# Nanobody designs against a bacterial DUF2442 domain-containing protein

Target sequence: MAAAERRHTRAIAWDHTGDGVVPYRATIDGRVHEIRINDFPAEPLYTLLVDGEEVEDLDDWPVAWTRPATPQALLDKLANAKRT

Starting nanobody, numbered sequentially: QVQLQESGGGLVQAGGSLRLSCAASGRTVSINSIGWFRKAPGKEREFVAAIRLIDGVLYYADSVKGRFAFSRDNAKNTVYLQMNSLKPEDTAVYYCVALVKYIIGSSKKFKIVYWGQGTQVTVSS

A model of the two together, with the target as the first chain:
């Protein structure tokens, strides 16, 4: 069993970072975990980083993980950006 | 916002064919890439096929190359997945996916992934 399998079964409630490329973060066992959205389809859809280091690529979120809603402030910025 | 609506799923015998459709609506000019994933019971969701829209390059998973053909109709904002020579292991819910990219201000990048609700494909032996 790899460390990835242990992470995938662990209940994790992710926070939104406010960043549009690395929008999800959680601190687990004292280490910062982040999920980056990649340039699909040339890259896998997501990459997990632990303390800034790429540790695995993902195409699906494990069932045990809870994704935060996108903050309204970011959604408002998108509405304005689409006017051009 | 982008909305994705899949159609064309169903039950088919091994060796048969189906064509899936994904109609995109909303702010479709911001779509960078669009494609298909599938999820079979007991398995993680896996990549099937996609197009990168800026250059039209097509990507296929090895398991479907030569059997599935991706195409699009830009006038209708619709992509298709022609699935031929279907096998029982192709049984899955097929999801349309779009990666939308924005630049806000001079350099702030923003990426959002949109998913359809899925369409069931069942291939009987």
């Amino acid at each position: 069993m790899a460390a990835a399998e242990r992470r995938h079964t662990r209940a994790i409630a992710w926070d939104h970072t406010g960043d549009g490329v690395v929008p999800y973060r959680a601190t687990i066992d004292g280490r910062v975990h982040e999920i980056r959205i990649n340039d699909f389809p040339a890259e896998p859809l997501y990459t997990l980083l632990v303390d800034g280091e790429e540790v695995e690529d993902l195409d699906d979120w494990p069932v045990a993980w809870t994704r935060p809603a996108t903050p309204q402030a970011l959604l408002d910025k998108l509405a304005n950006a689409k006017r051009t | 916002q982008v909305q994705l609506q899949e159609s064309g799923g169903g039950l088919v015998q091994a060796g048969g064919s189906l064509r899936l459709s994904c109609a995109a609506s909303g702010r479709t000019v911001s779509i960078n890439s669009i494609g298909w994933f599938r999820k079979a019971p007991g398995k993680e969701r896996e990549f099937v096929a996609a197009i990168r829209l800026i250059d039209g390059v097509l990507y296929y998973a090895d398991s479907v190359k030569g059997r599935f053909a991706f195409s699009r109709d830009n006038a209708k904002n619709t992509v298709y997945l022609q699935m031929n020579s279907l096998k029982p292991e192709d049984t899955a819910v097929y999801y349309c996916v779009a990666l939308v990219k924005y630049i806000i201000g001079s350099s702030k990048k923003f990426k959002i992934v949109y998913w359809g609700q899925g369409t069931q494909v069942t291939v009987s032996s």

All structures and binding effects here, however plausible, are predictions and were not measured.

## 1. V29E+N32Y

V29E+N32Y was predicted to help binding, and the variant became the parent for the next design. Both mutations lay in CDR1. Neither valine nor glutamate at 29 made steady contact. N32 had grazed target F40, and the larger tyrosine also brushed target D39. In CDR3, V113 gained contact with target Y46. These small shifts did not clearly explain the gain.

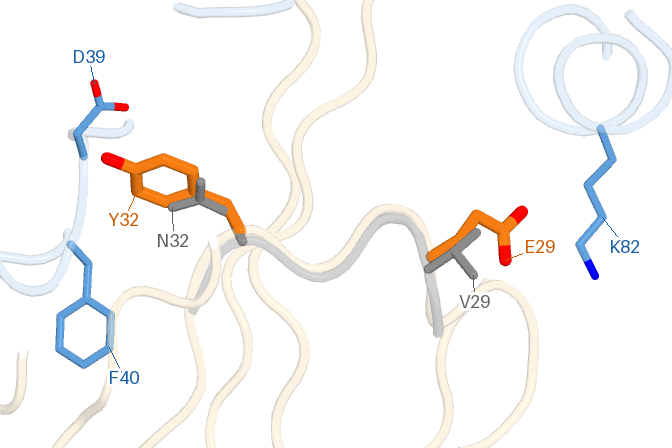
N32Y and V29E with target D39, F40 and K82, showing old side chains in gray, new ones in orange and target residues in blue. Only one of the repeated predictions is pictured each time, with dashes for its possible hydrogen bonds; only those that persist from model to model count as bonds in the text.

## 2. K109I+V113I

Tighter binding was computed for K109I+V113I, and both CDR3 mutations were kept. Position 109 lost its charge but still only skimmed target G20 and V21. V113 had rested against target L45 and Y46, and isoleucine also reached target I37. Its extra carbon may have filled this hydrophobic patch better, though neither mutation was tested alone.

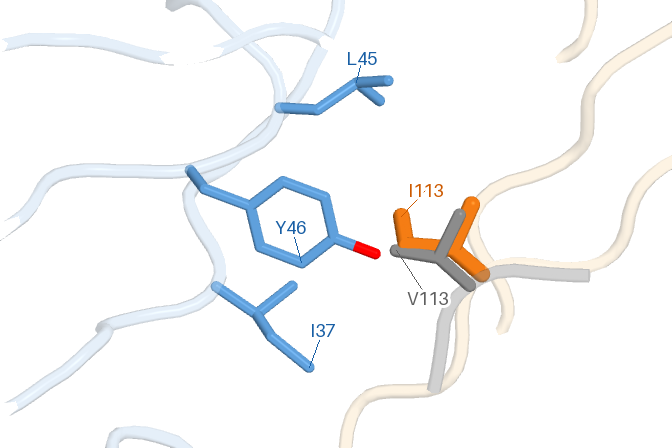
V113I with target I37, L45 and Y46.

## 3. Y32H+I103L

The Y32H+I103L variant showed essentially unchanged predicted binding, so the parent stayed. Y32 had leaned on target D39, whereas histidine only grazed target F40. In CDR3, leucine at 103 preserved the backbone hydrogen bond to target K82 and the contact with target T84, and added packing against K82. A small loss and a small gain may have cancelled.

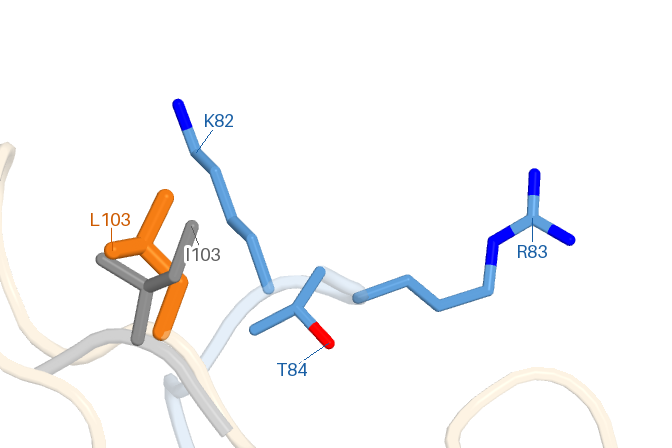
I103L with target K82, R83 and T84.

## 4. I109Q+K111T

With I109Q+K111T, modelled affinity was lower than the parent's, and the pair was dropped. Position 109 remained marginal. In CDR3, K111 had formed a salt bridge with target D39, donated a hydrogen bond to the backbone of target I37 and touched target V21. The short, neutral threonine lost all three, while keeping the backbone bond to target G20 and packing against I37. Binder Y32 and R52 formed new polar contacts with D39, apparently without making up the loss.

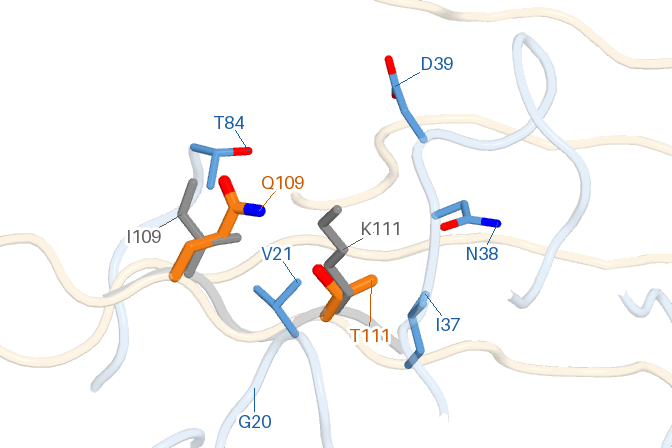
K111T and I109Q with target G20, V21, I37, D39 and T84.

## 5. A50I+F110M

Predicted affinity for A50I+F110M fell sharply, and the parent was retained. Methionine at 110 in CDR3 kept the phenylalanine's contacts with target G20, L74 and L78. In CDR2, A50 had fitted against target F40 and P41, but isoleucine met only F40. Binder S33 lost its hold on F40, and framework F37 lost target D59. Extra bulk at 50 may have pushed the target's loop out of place.

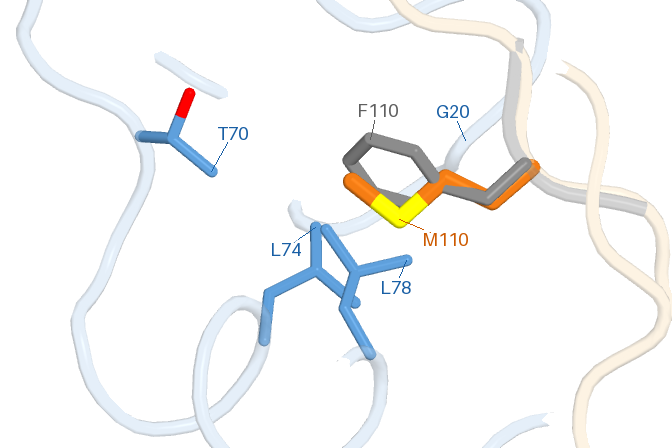
F110M with target G20, L74 and L78.

## 6. S33K+Y102I

S33K+Y102I was predicted to hurt binding badly and was discarded. Lysine at 33 in CDR1 kept the serine's packing and hydrogen bond to the backbone of target F40, but binder A50 and Y59 lost target P41 and A42, respectively. In CDR3, replacing Y102 with isoleucine preserved contact with target L78 but gave up target A81. Binder R27 also came near the like-charged target R83. Crowding at 33 or loss of the ring at 102 could have been responsible.

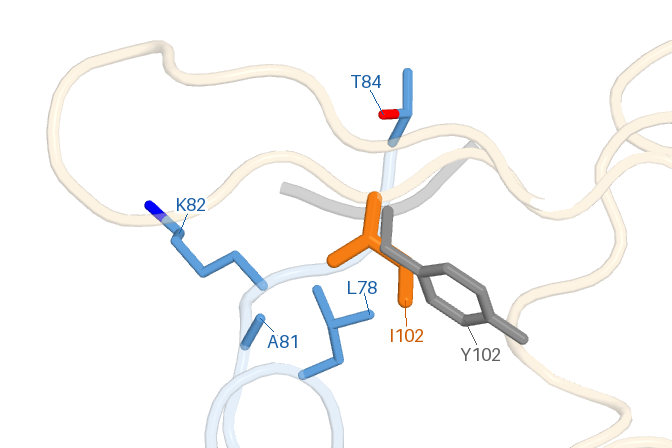
Y102I with target L78 and A81.

## 7. S30D+S33F

Much weaker binding was computed for S30D+S33F, which was set aside. S30 in CDR1 had brushed target R83, and aspartate made no lasting contact despite its complementary charge. Phenylalanine at 33 lay against target F40 and P41 but could not supply the serine's hydrogen bond to the F40 backbone. Added hydrophobic contact was probably a poor trade for that bond.

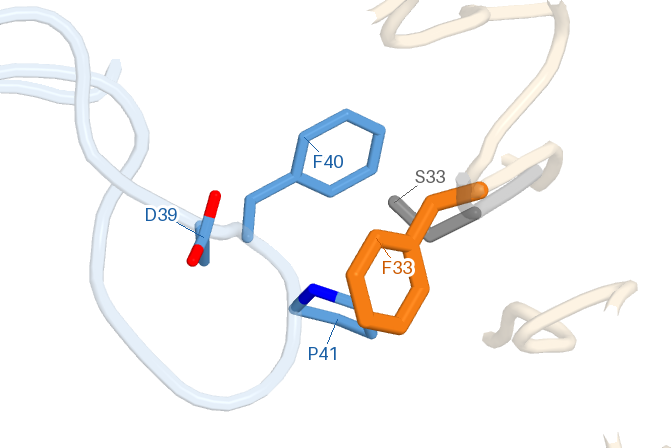
S33F with target D39, F40 and P41.

## 8. Y32E+S33A

The Y32E+S33A variant showed greatly reduced predicted binding and was not kept. It could not be placed reliably on the target, so its contacts were unknown. In the parent, Y32 touched target D39 and S33 bonded to the backbone of target F40. Glutamate might have been repelled by D39, and alanine lacked the hydroxyl for that bond.

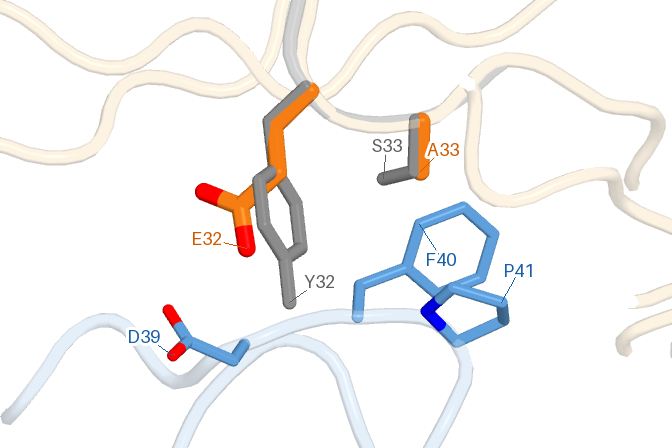
S33A and Y32E laid onto the parent's pose, with target D39, F40 and P41.

## 9. I104L+I112F

For I104L+I112F, modelled affinity was higher, and this CDR3 variant became the parent. I104 had sat against target K77 and L78, while leucine only skimmed these and target A81. I112 had just reached L78, whereas phenylalanine settled against both L78 and target T70. The ring's wider coverage beside the target helix was the likelier source of the gain.

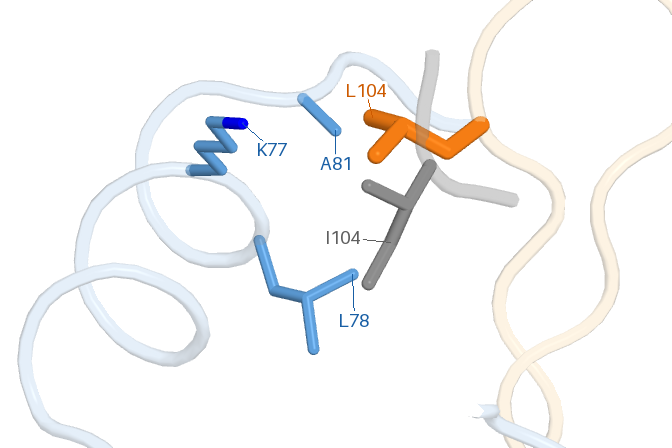
I104L with target K77, L78 and A81.

## 10. A50M+F112G

Predicted affinity for A50M+F112G dropped steeply, leaving the parent in place. Glycine at 112 gave up the ring's contacts with target T70 and L78. Methionine at 50 repeated the pattern seen with isoleucine: it lost target P41, binder S33 lost target F40, and binder F37 lost target D59. The repetition suggested that even a flexible side chain was too large there.

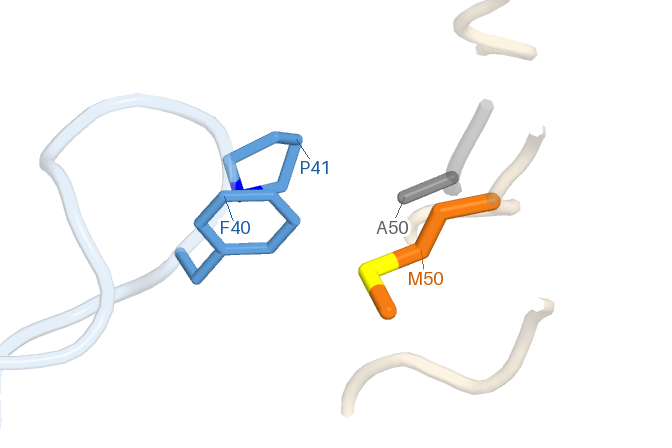
A50M with target F40 and P41.

## 11. S30Y+I103L

S30Y+I103L was predicted to strengthen binding, and both mutations were carried forward. In this parent, S30 and I103 each only grazed target R83. Tyrosine at 30 spread across target A81, K82 and R83 and hydrogen-bonded to the A81 backbone. L103 lay against K82 and made the backbone bond to it that I103 had made in an earlier parent. Binder K101 gained target T84, and I109 gained target V21. Together, the mutations seemed to secure the target's C-terminal tail.

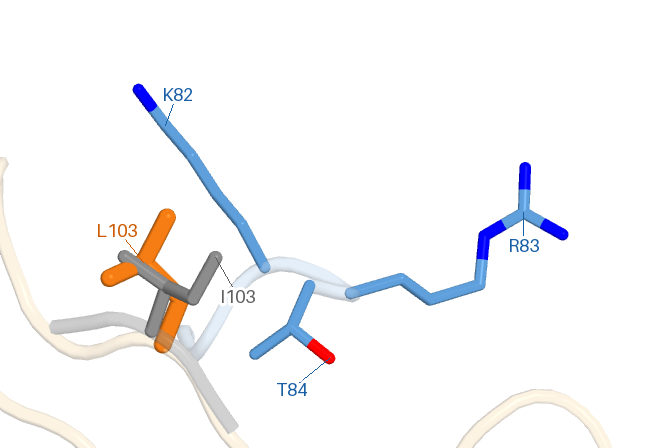
I103L with target K82, R83 and T84.

## 12. L103I+F112Y

Weaker binding was computed for L103I+F112Y, and neither mutation was retained. Returning to isoleucine at 103 removed the bond and packing with target K82, and binder K101 lost target T84. F112 had touched target T70, L75 and L78, but tyrosine kept only L78. Its hydroxyl may have fitted poorly on this largely nonpolar surface, although either loss could explain the result.

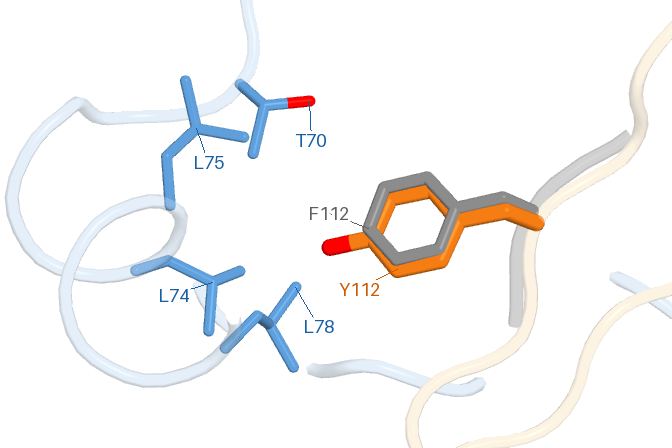
F112Y with target T70, L75 and L78.

## 13. F110I+I113V

The F110I+I113V variant showed about the same predicted binding, and the parent stood. Isoleucine at 110 maintained contact with target G20, L74 and L78, suggesting that a ring was not essential. Valine at 113 lost target I37 but kept L45 and Y46, while binder V97 picked up L45. This cast doubt on how much V113I had contributed in design 2.

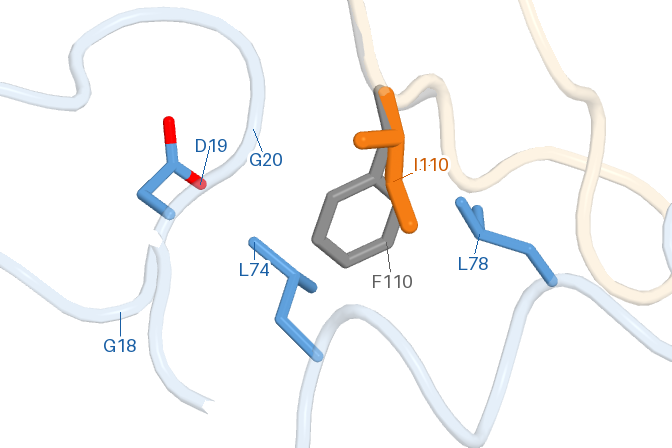
F110I with target G20, L74 and L78.

## 14. Y59D+L103P

Y59D+L103P had a far lower modelled affinity than the parent and was dropped. In CDR2, Y59 had covered target P41 and A42, while the smaller, charged aspartate reached only P41. Proline at 103, which has no backbone NH and restricts loop shape, lost the hydrogen bond to target K82. Binder R27 also lost its bonds to the backbones of target L78 and A79, and Y30 lost its packing against target A81. The disturbance apparently spread from the tail to the helix end.

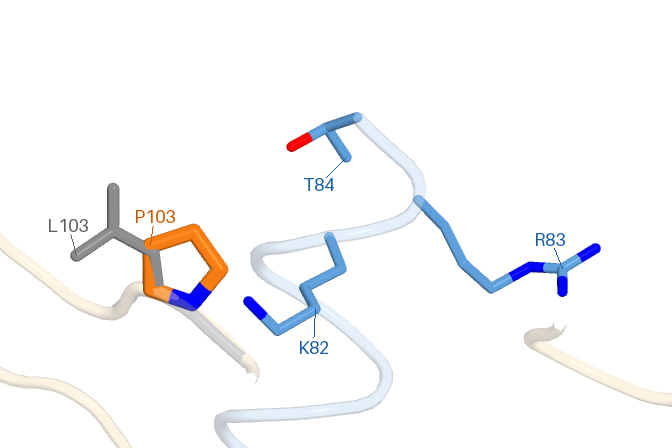
L103P with target K82, R83 and T84.

## 15. G35V+L99S

Predicted affinity for G35V+L99S went down, so the parent was kept. Valine at 35 in CDR1 pressed on target F40, which glycine had only brushed. Serine at 99 in CDR3 gave up most of the leucine's contact with target D39 and F40. Binder S33 and A50 lost packing against F40, and framework F47 lost target P41. Moving bulk from one part of this pocket to another probably unseated F40.

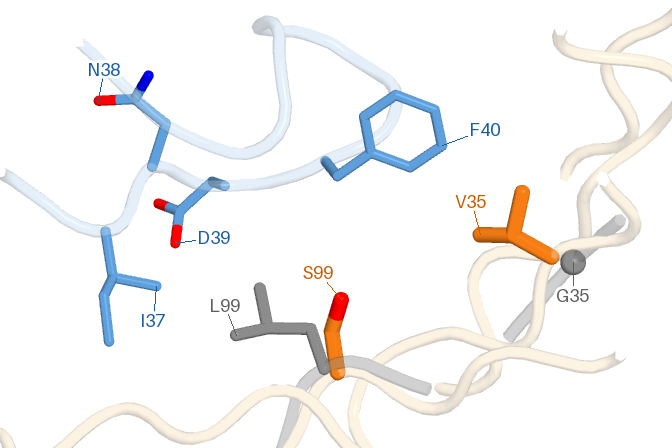
L99S and G35V with target D39 and F40.

## 16. Y32R+K101Y

Y32R+K101Y was predicted to impair binding and was not adopted. Y32 had lightly touched target D39, F40 and T84, whereas arginine brought a positive charge close to target R83. In CDR3, tyrosine at 101 replaced the lysine's salt bridge to D39 with a hydrogen bond and lost T84. Binder L103 also let go of target K82. Both the repulsion and the missing charge pair may have mattered.

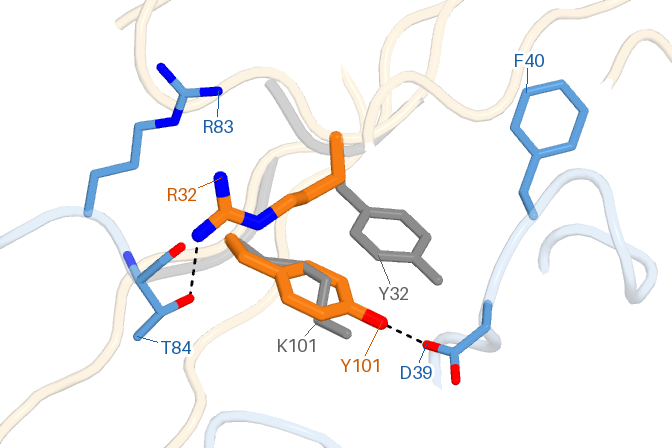
K101Y and Y32R with target D39, F40, R83 and T84.

## 17. R27G+S33I

Looser binding was computed for R27G+S33I, and the parent remained. Glycine at 27 in CDR1 removed the arginine's hydrogen bonds to the backbones of target L78 and A79, at the helix end. Isoleucine at 33 touched target D39 and F40 but lost the bond to the F40 backbone. Binder A50 lost F40 and P41, and Y59 lost target A42, again suggesting crowding.

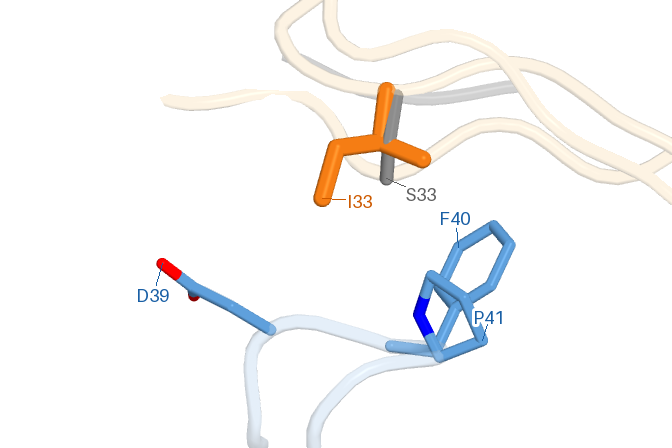
S33I with target D39, F40 and P41.

## Best design

Design 11 was the best overall, with a confidently modelled interface and far better predicted binding than the starting nanobody. It carried V29E+S30Y+N32Y+I103L+I104L+K109I+I112F+V113I.

Final sequence: QVQLQESGGGLVQAGGSLRLSCAASGRTEYIYSIGWFRKAPGKEREFVAAIRLIDGVLYYADSVKGRFAFSRDNAKNTVYLQMNSLKPEDTAVYYCVALVKYLLGSSKIFKFIYWGQGTQVTVSS

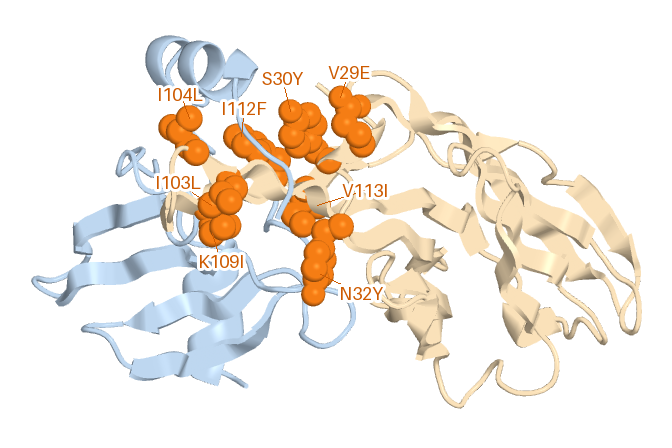
The whole final complex, with the target in pale blue, the binder in pale orange and side chains that differ from the start as orange spheres.

## What the predictions favored

Mutations always came in pairs, so preferences at single positions were inferences. The predictions favored a snug pocket for target F40 and P41, lined by binder F37, F47, Y59, V97 and L99, with small residues at 33, 35 and 50. Every design that replaced S33 or enlarged G35 or A50 fared worse.

Target D39 was best met by lysines at binder 101 and 111. The target helix around L74, L75 and L78 favored hydrophobic partners: phenylalanine at 112, and phenylalanine or isoleucine at 110. Isoleucine or valine at binder 113 suited target L45 and Y46. The helix end and tail favored backbone hydrogen bonds from binder R27, Y30 and L103, with Y102 covering target L78 and A81.

The changes to avoid, by these predictions, were added bulk in the F40 pocket, loss of either lysine, a charge at 32, proline at 103, and stripping large side chains from 27, 59, 99 or 112.